# Editing a helical minibinder against a Fusarium ADP-ribosylation factor

The target was an ADP-ribosylation factor from Fusarium, a member of a family of small GTPases.

Target sequence: MGATISQLWTPPTIAVGVVSIPSAGKTSIIRKISGAVNNTIFTVRGQEYNVLDYSSDRRIRGVWRKLLFQMKAIIFVIDSADRENMDDARDALWEVLYEEQLEPQPILILANKQDNPKAMSVPELIEYLKIDEDLAKGRRCRIMASSAFDDKSLEEGLEWLREIVRTNPY

Starting minibinder, 67 residues: SESDEQIEELRKILMEAIEMLREMLENPDPDDIGSIADLLPLIEQIIQFIRNLKERRRANNARRAQQ

Predicted structure:
Amino acid sequence: MGATISQLWTPPTIAVGVVSIPSAGKTSIIRKISGAVNNTIFTVRGQEYNVLDYSSDRRIRGVWRKLLFQMKAIIFVIDSADRENMDDARDALWEVLYEEQLEPQPILILANKQDNPKAMSVPELIEYLKIDEDLAKGRRCRIMASSAFDDKSLEEGLEWLREIVRTNPY
Amino acid sequence: SESDEQIEELRKILMEAIEMLREMLENPDPDDIGSIADLLPLIEQIIQFIRNLKERRRANNARRAQQ
């Protein structure tokens, strides 16, 4: 058997940090894309990703911020229906968005649980999180709707991350 | 190499997480149950992430040796 092109030449694996405050549904998103229990490497459209799935509990938040410095891309997951903890989600997101050492890394914000009738819409989240200016830049930050029943938005978001990482001179 | 530097930095972060866990276990506080529950999987994730980096480094080195 001869080697395939993918075996002889593959793009570098992209390191991705997946972050949320507790209970945002981050684990179900990762399991959807990995397709396997305990597998933190997955491939989408020929691009391999190495994923680190973080806790964002306030007491350990300093550790996961340091881990993000080691990543090429960041996925931030928000439970759109958890209005009670949205201030904590906003604070955690702002720590990532406004960290200068993370400026080259793209940040994909997944507004998860949009199937929940209590969910804040994406426009409501943009206003509440005060990220209008960051989204207008387009190169660093993008927000997308997500739910347990929609794989296509996640694949589109990963493609966006890949394109930013691929064109990043760092 | 960049891979070696990343692995070493991740090891330092791993040791910090382990020390946080040790301190929480030595000073039990009911309010820490959620943090302990989150910290254990994080430690496992960091270990697996480092393992993946080492595996990719070995694969890259093998390809260079074949050139």
């Amino acid at each position: 058997m001869g080697a395939t092109i993918s075996q002889l030449w593959t793009p570098p694996t992209i390191a991705v940090g997946v972050v949320s405050i507790p209970s945002a549904g981050k684990t179900s998103i990762i399991r959807k894309i990995s397709g396997a229990v305990n597998n933190t490497i997955f491939t989408v459209r020929g691009q391999e990703y190495n994923v680190l799935d973080y806790s964002s509990d306030r007491r350990i938040r300093g550790v996961w911020r340091k881990l993000l410095f080691q990543m090429k891309a960041i996925i931030f997951v928000i439970d759109s229906a958890d209005r009670e903890n949205m201030d904590d989600a906003r604070d955690a997101l702002w720590e990532v968005l406004y960290e200068e050492q993370l400026e080259p890394q793209p940040i994909l914000i997944l507004a998860n649980k949009q199937d929940n009738p209590k969910a804040m819409s994406v426009p409501e989240l943009i206003e509440y999180l005060k990220i209008d200016e960051d989204l207008a830049k387009g190169r660093r930050c993008r927000i997308m709707a997500s739910s347990a029943f929609d794989d296509k938005s996640l694949e589109e978001g990963l493609e966006w991350l890949r394109e930013i990482v691929r064109t990043n001179p760092y | 190499s960049e891979s070696d530097e990343q692995i070493e930095e991740l090891r330092k972060i791993l040791m910090e997480a382990i020390e946080m866990l040790r301190e929480m276990l030595e000073n039990p506080d009911p309010d820490d149950i959620g943090s302990i529950a989150d910290l254990l999987p994080l430690i496992e994730q960091i270990i697996q992430f480092i393992r993946n980096l080492k595996e990719r480094r070995r694969a890259n080195n093998a390809r260079r040796a074949q050139q």

The binder lay on the target with two helices. Helix 1 ran along the target helix bearing Ile60, Val63, Lys66, Leu67 and Gln70. Helix 2 shared that surface and continued over the target's Asn50 to Asp57 stretch and nearby strands. Structures and the effect of every edit were inferred from computer predictions, with nothing measured.

Each variant was compared with the baseline, the best design up to that point. Edited positions always belong to the binder.

## 1. E9S + S35Y

Glu9 rested against target Gln70, and Ser35 hydrogen-bonded to target Asp57. The pair of edits was predicted to be harmless, and the baseline stayed. Ser9 only grazed Gln70, while Tyr35 lay against target Arg59 and Ile60. The ring's packing may have offset the lost hydrogen bond.

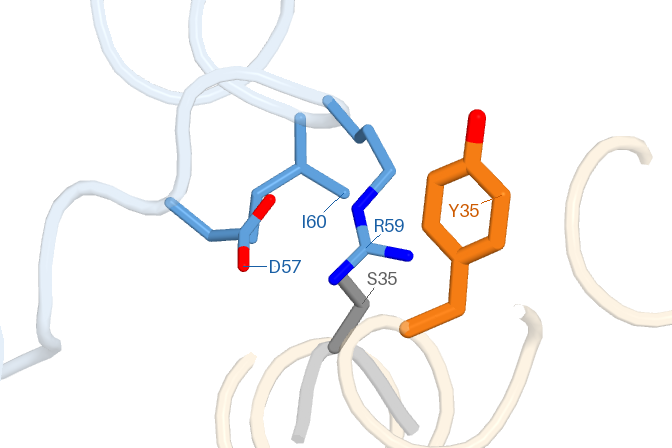
S35Y near target Asp57, Arg59 and Ile60, with the old side chain gray, the new one orange and target residues blue. In every panel, a dashed line is a polar contact in that particular model; only those that persist from model to model count as bonds in the text.

## 2. E9N + R56Q

Glu9 touched target Gln70, and Arg56 formed a salt bridge with target Glu48. This variant ranked about level and was not kept. Asn9 still met Gln70, but Gln56 merely brushed target Thr13. The bridge seemed dispensable, although a new one between binder Glu2 and target Lys72 may have compensated.

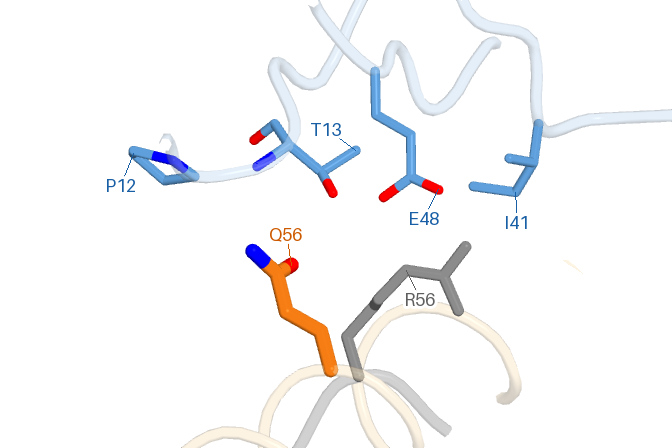
R56Q beside target Thr13 and Glu48.

## 3. E16S + F49N + N52S

Glu16 paired with target Lys66. Phe49 sat among target Ala15, Asn50, Val51, Leu52 and Met71, and Asn52 hydrogen-bonded to target Thr40 and Asn50. The combination was predicted to be severely damaging. No reliable placement emerged, perhaps because three separate contacts were disturbed at once.

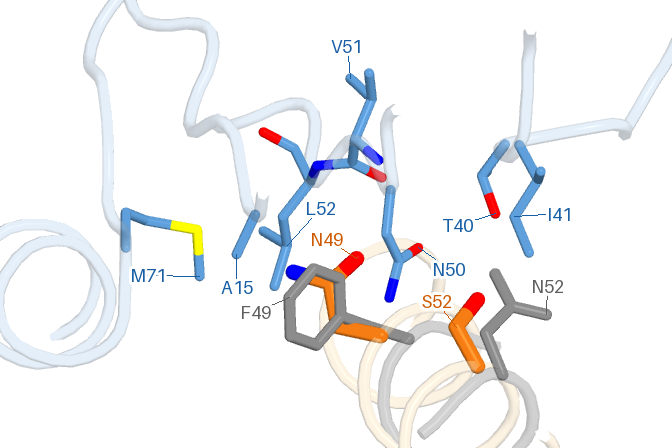
F49N and N52S laid onto the earlier design's pose, near target Thr40, Asn50 and Met71.

## 4. I13M + L42Y

Ile13 lay against target Lys66 and Leu67, and Leu42 against target Tyr54 and Leu67. These edits were expected to hurt. Met13 kept the same partners. Tyr42 reached target Val63, Trp64 and Leu67 and hydrogen-bonded to the Val63 backbone, but binder Asn52 lost its bond to target Thr40. The larger ring may have unsettled helix 2.

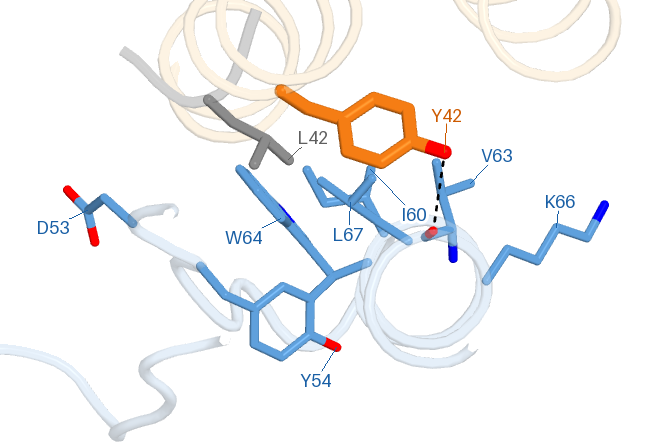
L42Y among target Tyr54, Val63, Trp64 and Leu67.

## 5. M20W + F49T

Met20 covered target Ile60 and Val63, while Phe49 occupied the patch around target Ala15 and Met71. The variant ranked lower. The binder shifted, leaving Trp20 on target Arg59 and Val63 and Thr49 on target Gln70, and binder Glu16 lost its salt bridge. Either added bulk at 20 or lost bulk at 49 could have moved it.

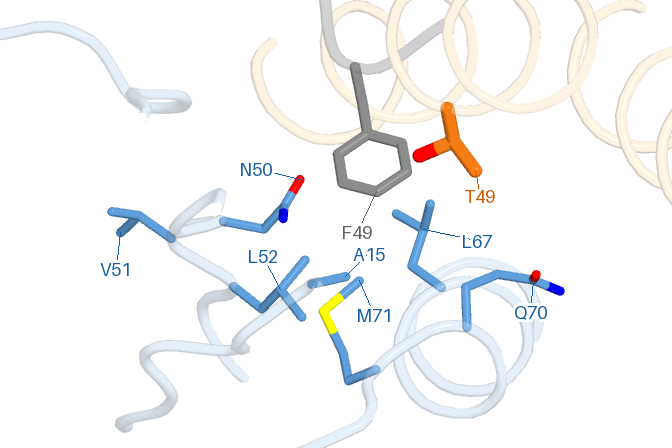
F49T near target Ala15, Gln70 and Met71.

## 6. L10Q + M20Y + N52F

Leu10 touched target Gln70, Met20 met target Ile60 and Val63, and Asn52 bonded to target Thr40 and Asn50. Together the edits were predicted to be very harmful, and the binder found no dependable position. Phenylalanine cannot make asparagine's side-chain hydrogen bonds, but any of the three could have been responsible.

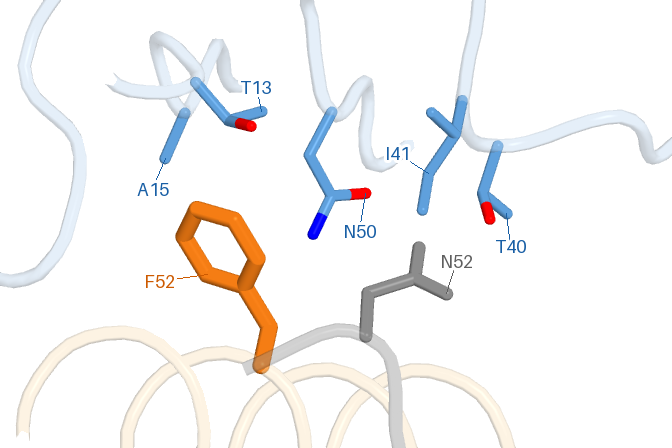
N52F near target Thr40, Ile41 and Asn50.

## 7. A17L + Q45R

Ala17 just reached target Val63, and Gln45 hydrogen-bonded to the backbone of target Asp53. The edits were predicted to be tolerated, without displacing the baseline. Leu17 settled on Val63, and Arg45 formed a salt bridge with Asp53. Both looked chemically suitable, so the contacts did not explain the absence of a gain.

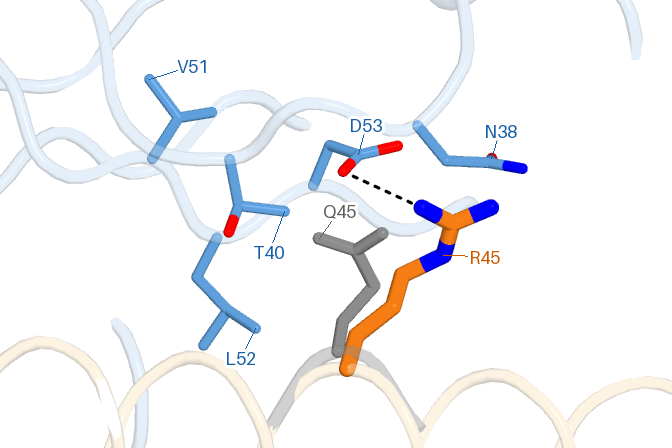
Q45R beside target Leu52 and Asp53.

## 8. L39K + I46M

Leu39 rested on target Ile60, and Ile46 on target Leu67. This pair was predicted to weaken binding. Lys39 added a salt bridge to target Asp57 and Met46 extended to target Trp64, but binder Leu42 left Leu67 and binder Asn52 lost its bond to target Asn50. Longer, more flexible side chains may have fitted this hydrophobic surface less well.

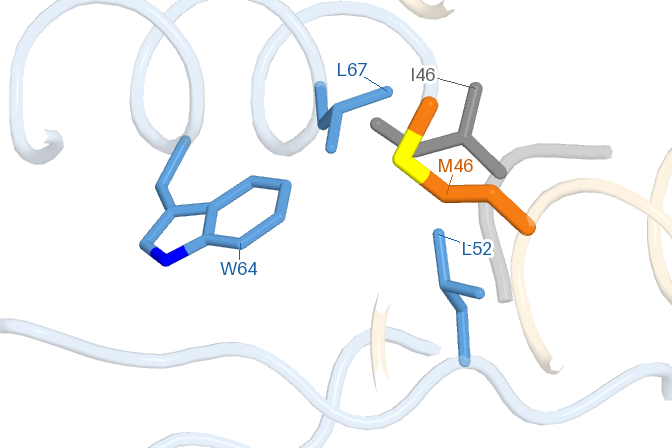
I46M near target Leu52, Trp64 and Leu67.

## 9. M20L + D31E

Met20 lay over target Ile60 and Val63, whereas Asp31 had no lasting target contact. The variant was predicted to be helpful and became the baseline. Leu20 sat against target Arg59 and Ile60, and Glu31 remained off the interface. Binder Leu42 gained target Trp64, and binder Gln6 gained another hydrogen bond to target Gln70. The shorter leucine plausibly let the helices seat better, though it was not tested alone.

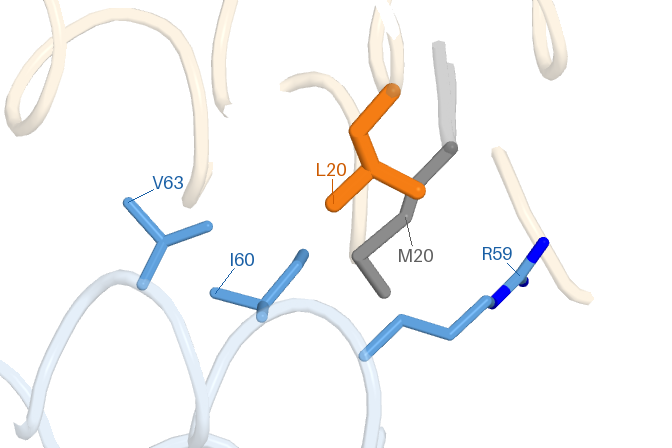
M20L beside target Arg59, Ile60 and Val63.

## 10. E2V + E16D + L20M

Glu2 skimmed target Tyr170, Glu16 touched target Val63 and bridged to Lys66, and Leu20 met target Arg59 and Ile60. The result ranked far lower. Val2 made no stable contact, and Asp16 kept the salt bridge but lost the packing. Met20 returned to Ile60 and Val63, and the recent gains at binder Gln6 and Leu42 vanished. Undoing the leucine and shortening the acid may both have contributed.

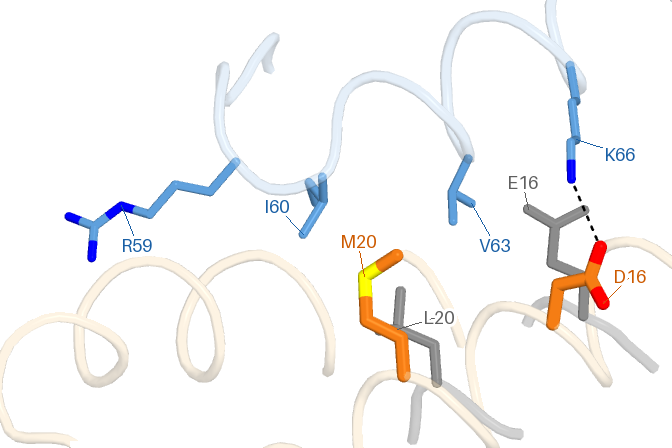
L20M and E16D near target Ile60, Val63 and Lys66.

## 11. D38H + P41E + Q45N

Asp38 lightly touched target Ser55 and Ile60, and Pro41 had no persistent partner. Gln45 lay on target Ile41 and bonded to the backbone of target Val51. These edits were predicted to strengthen binding greatly, and all three entered the baseline.

His38 hydrogen-bonded to the backbone of target Asp53 and packed against Asp53, Ser55 and Ile60. Asn45 bonded to the backbone of target Thr40. Histidine probably suited this acidic loop better than aspartate, and removing proline may have steadied helix 2, even though Glu41 sat near the like-charged Asp53. Their separate shares were unresolved.

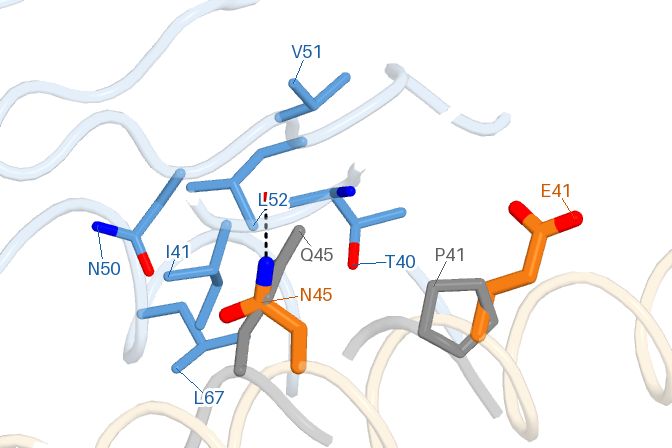
Q45N and P41E near target Thr40, Ile41 and Val51.

## 12. Q6T + E9R + H38N

Gln6 hydrogen-bonded to target Gln70, which Glu9 only grazed, and His38 held the target's Asp53 backbone. The variant was expected to hurt. Arg9 had no regular partner, Thr6 scarcely reached Gln70, and Asn38 only brushed target Ser55 and Ile60. Hydrogen bonds lost at both 6 and 38 were the likely cost.

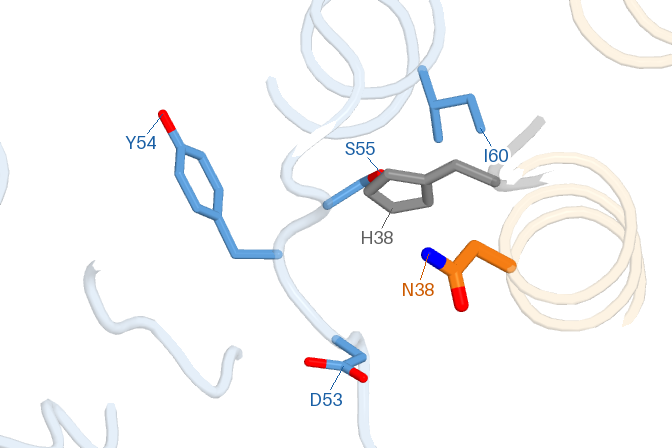
H38N beside target Asp53, Ser55 and Ile60.

## 13. R56E + R63A

Arg56 touched target Thr13 and bridged to target Glu48, while binder Arg63 made glancing contact with target Ser6 and Thr10. Replacing both was predicted to be harmless, and the baseline stood. Ala63 lost contact, while Glu56 met target Pro12 and bonded to the Thr13 backbone. Even reversing the charge cost nothing evident, again suggesting that this salt bridge was optional.

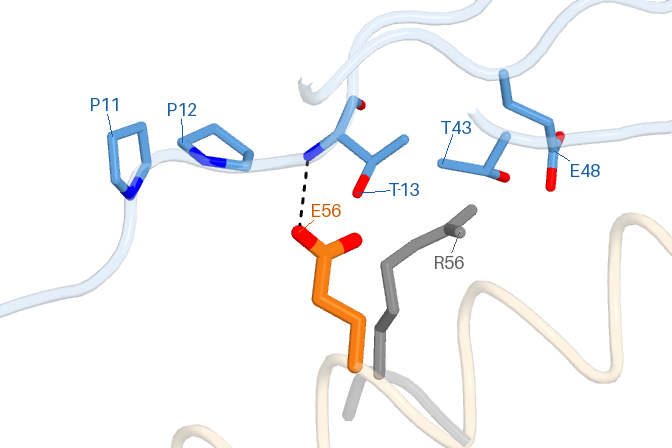
R56E near target Pro12, Thr13 and Glu48.

## 14. Q6Y + L20M

Gln6 bonded to both the backbone and side chain of target Gln70, and Leu20 leaned on target Arg59. The pair was predicted to be harmful. Tyr6 retained only the backbone bond, Met20 moved to target Ile60 and Val63, and the binder changed position. As in variant 10, methionine accompanied a decline, though the lost bond may also have mattered.

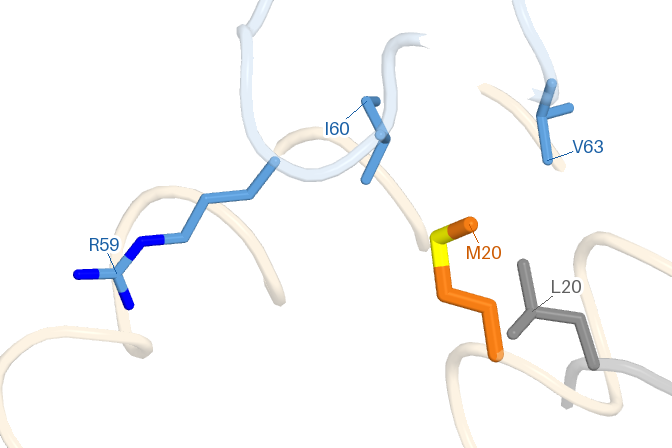
L20M beside target Arg59, Ile60 and Val63.

## 15. I46Y + R56Q

Ile46 packed against target Leu67, and Arg56 contacted target Thr13 and Glu48. This variant was predicted to weaken binding sharply. Tyr46 met target Leu52 and Leu67, Gln56 kept only Thr13, and the binder slid into a different pose. Because R56Q had been tolerated in variant 2, the bulky tyrosine was the likelier cause.

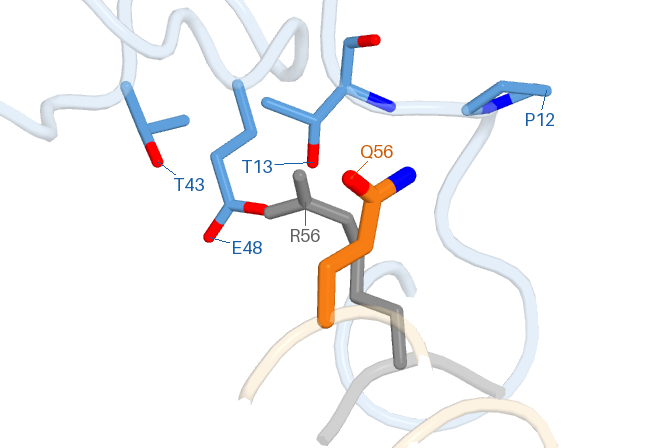
R56Q near target Thr13 and Glu48.

## 16. E9N + F49N

Glu9 hardly reached target Gln70, while Phe49 lay against target Ala15, Ile41 and Met71. The variant ranked about the same, so the baseline was retained. Asn9 stayed marginal and Asn49 hydrogen-bonded to target Asn50, while binder Gln6 and Asn45 lost their bonds. The aromatic ring was apparently not essential on this baseline, and the contacts did not fully explain the tolerance.

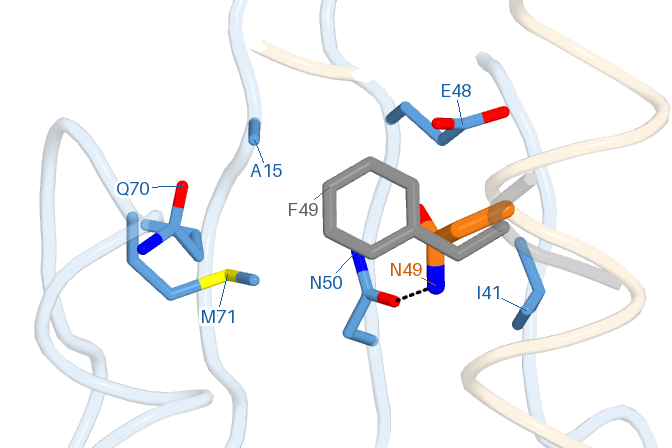
F49N among target Ala15, Ile41, Asn50 and Met71.

## 17. Q6F + I46L

Gln6 hydrogen-bonded to target Gln70, and Ile46 rested on target Leu67. The edits were predicted to be damaging. Phe6 packed against target Ala15 and Gln70 without bonding, Leu46 added target Leu52, and the binder shifted. Either the lost polar contact or leucine's different branching could have been the cause.

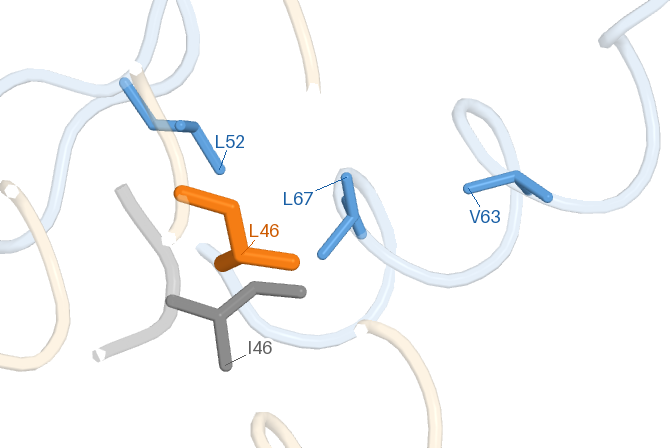
I46L near target Leu52, Val63 and Leu67.

## 18. L39F + L42F + N45F

Leu39 touched target Ile60, Leu42 met target Val63 and Trp64, and Asn45 bonded to the target's Thr40 backbone. The three edits were expected to hurt badly. The rings spread widely, with Phe39 reaching target Arg59 and both Phe42 and Phe45 reaching target Leu52 and Leu67. However, the Thr40 bond disappeared, and binder Leu20 and Ser35 lost packing. The interface was probably overfilled.

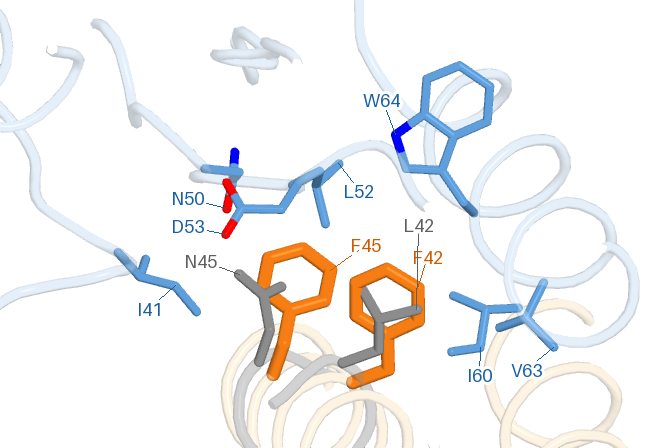
N45F and L42F among target Ile41, Leu52, Val63 and Trp64.

## 19. L20I + S35K + L42Y

Leu20 leaned on target Arg59, Ser35 bonded to target Asp57, and Leu42 sat against target Val63 and Trp64. The variant ranked much lower. In a shifted pose, Ile20 met target Ile60, and Lys35 touched Asp57 without a salt bridge. Tyr42 reached from target Tyr54 to Leu67 and bonded to the Trp64 backbone. Crowding at 42 would fit variants 4 and 18 too, though it was never isolated.

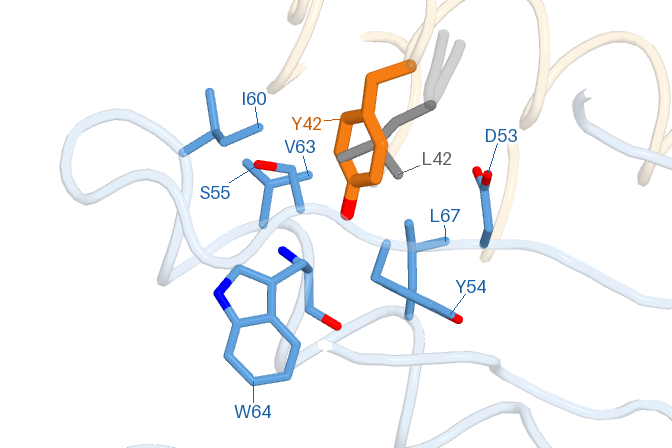
L42Y among target Tyr54, Ile60, Trp64 and Leu67.

## The final design and what this target wants

Variant 11 was the best overall, carrying M20L + D31E + D38H + P41E + Q45N. It ranked far higher than the start, and its interface was predicted with confidence.

Final sequence: SESDEQIEELRKILMEAIELLREMLENPDPEDIGSIAHLLELIENIIQFIRNLKERRRANNARRAQQ

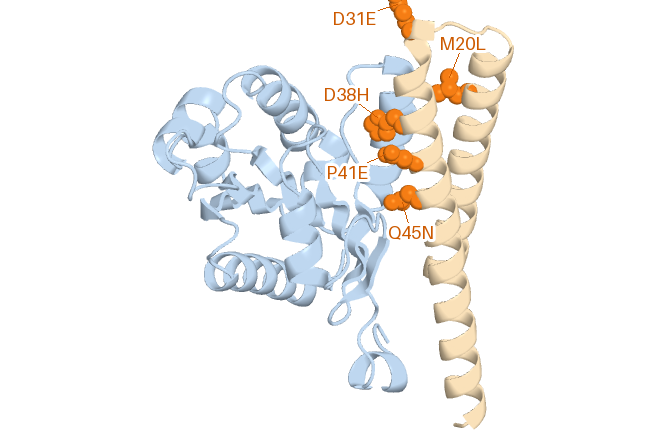
The final complex, with the target pale blue, the binder pale orange and side chains that differ from the start as orange spheres.

The predictions favored medium-sized aliphatic side chains along the target helix: binder Ile13 on Lys66 and Leu67, Leu20 on Arg59, Leu39 on Ile60, Leu42 on Val63 and Trp64, and Ile46 on Leu67. Every variant with a new aromatic residue at 20, 39, 42 or 46 ranked lower, even when it touched more of the target.

Around that core, they favored polar side chains of suitable reach: binder Gln6 for target Gln70, Glu16 for target Lys66, and His38 and Asn45 for the target backbone at Asp53 and Thr40. Binder Asn52 also seemed worth keeping, since both variants replacing it lacked a reliable pose. Positions 9 and 56 were permissive, and Phe49 could give way to asparagine on the final baseline.

Because edits always came in groups, these preferences remain inferences. They argue against adding bulk to the core, shortening Glu16 or His38, or counting on an extra salt bridge to improve predicted binding.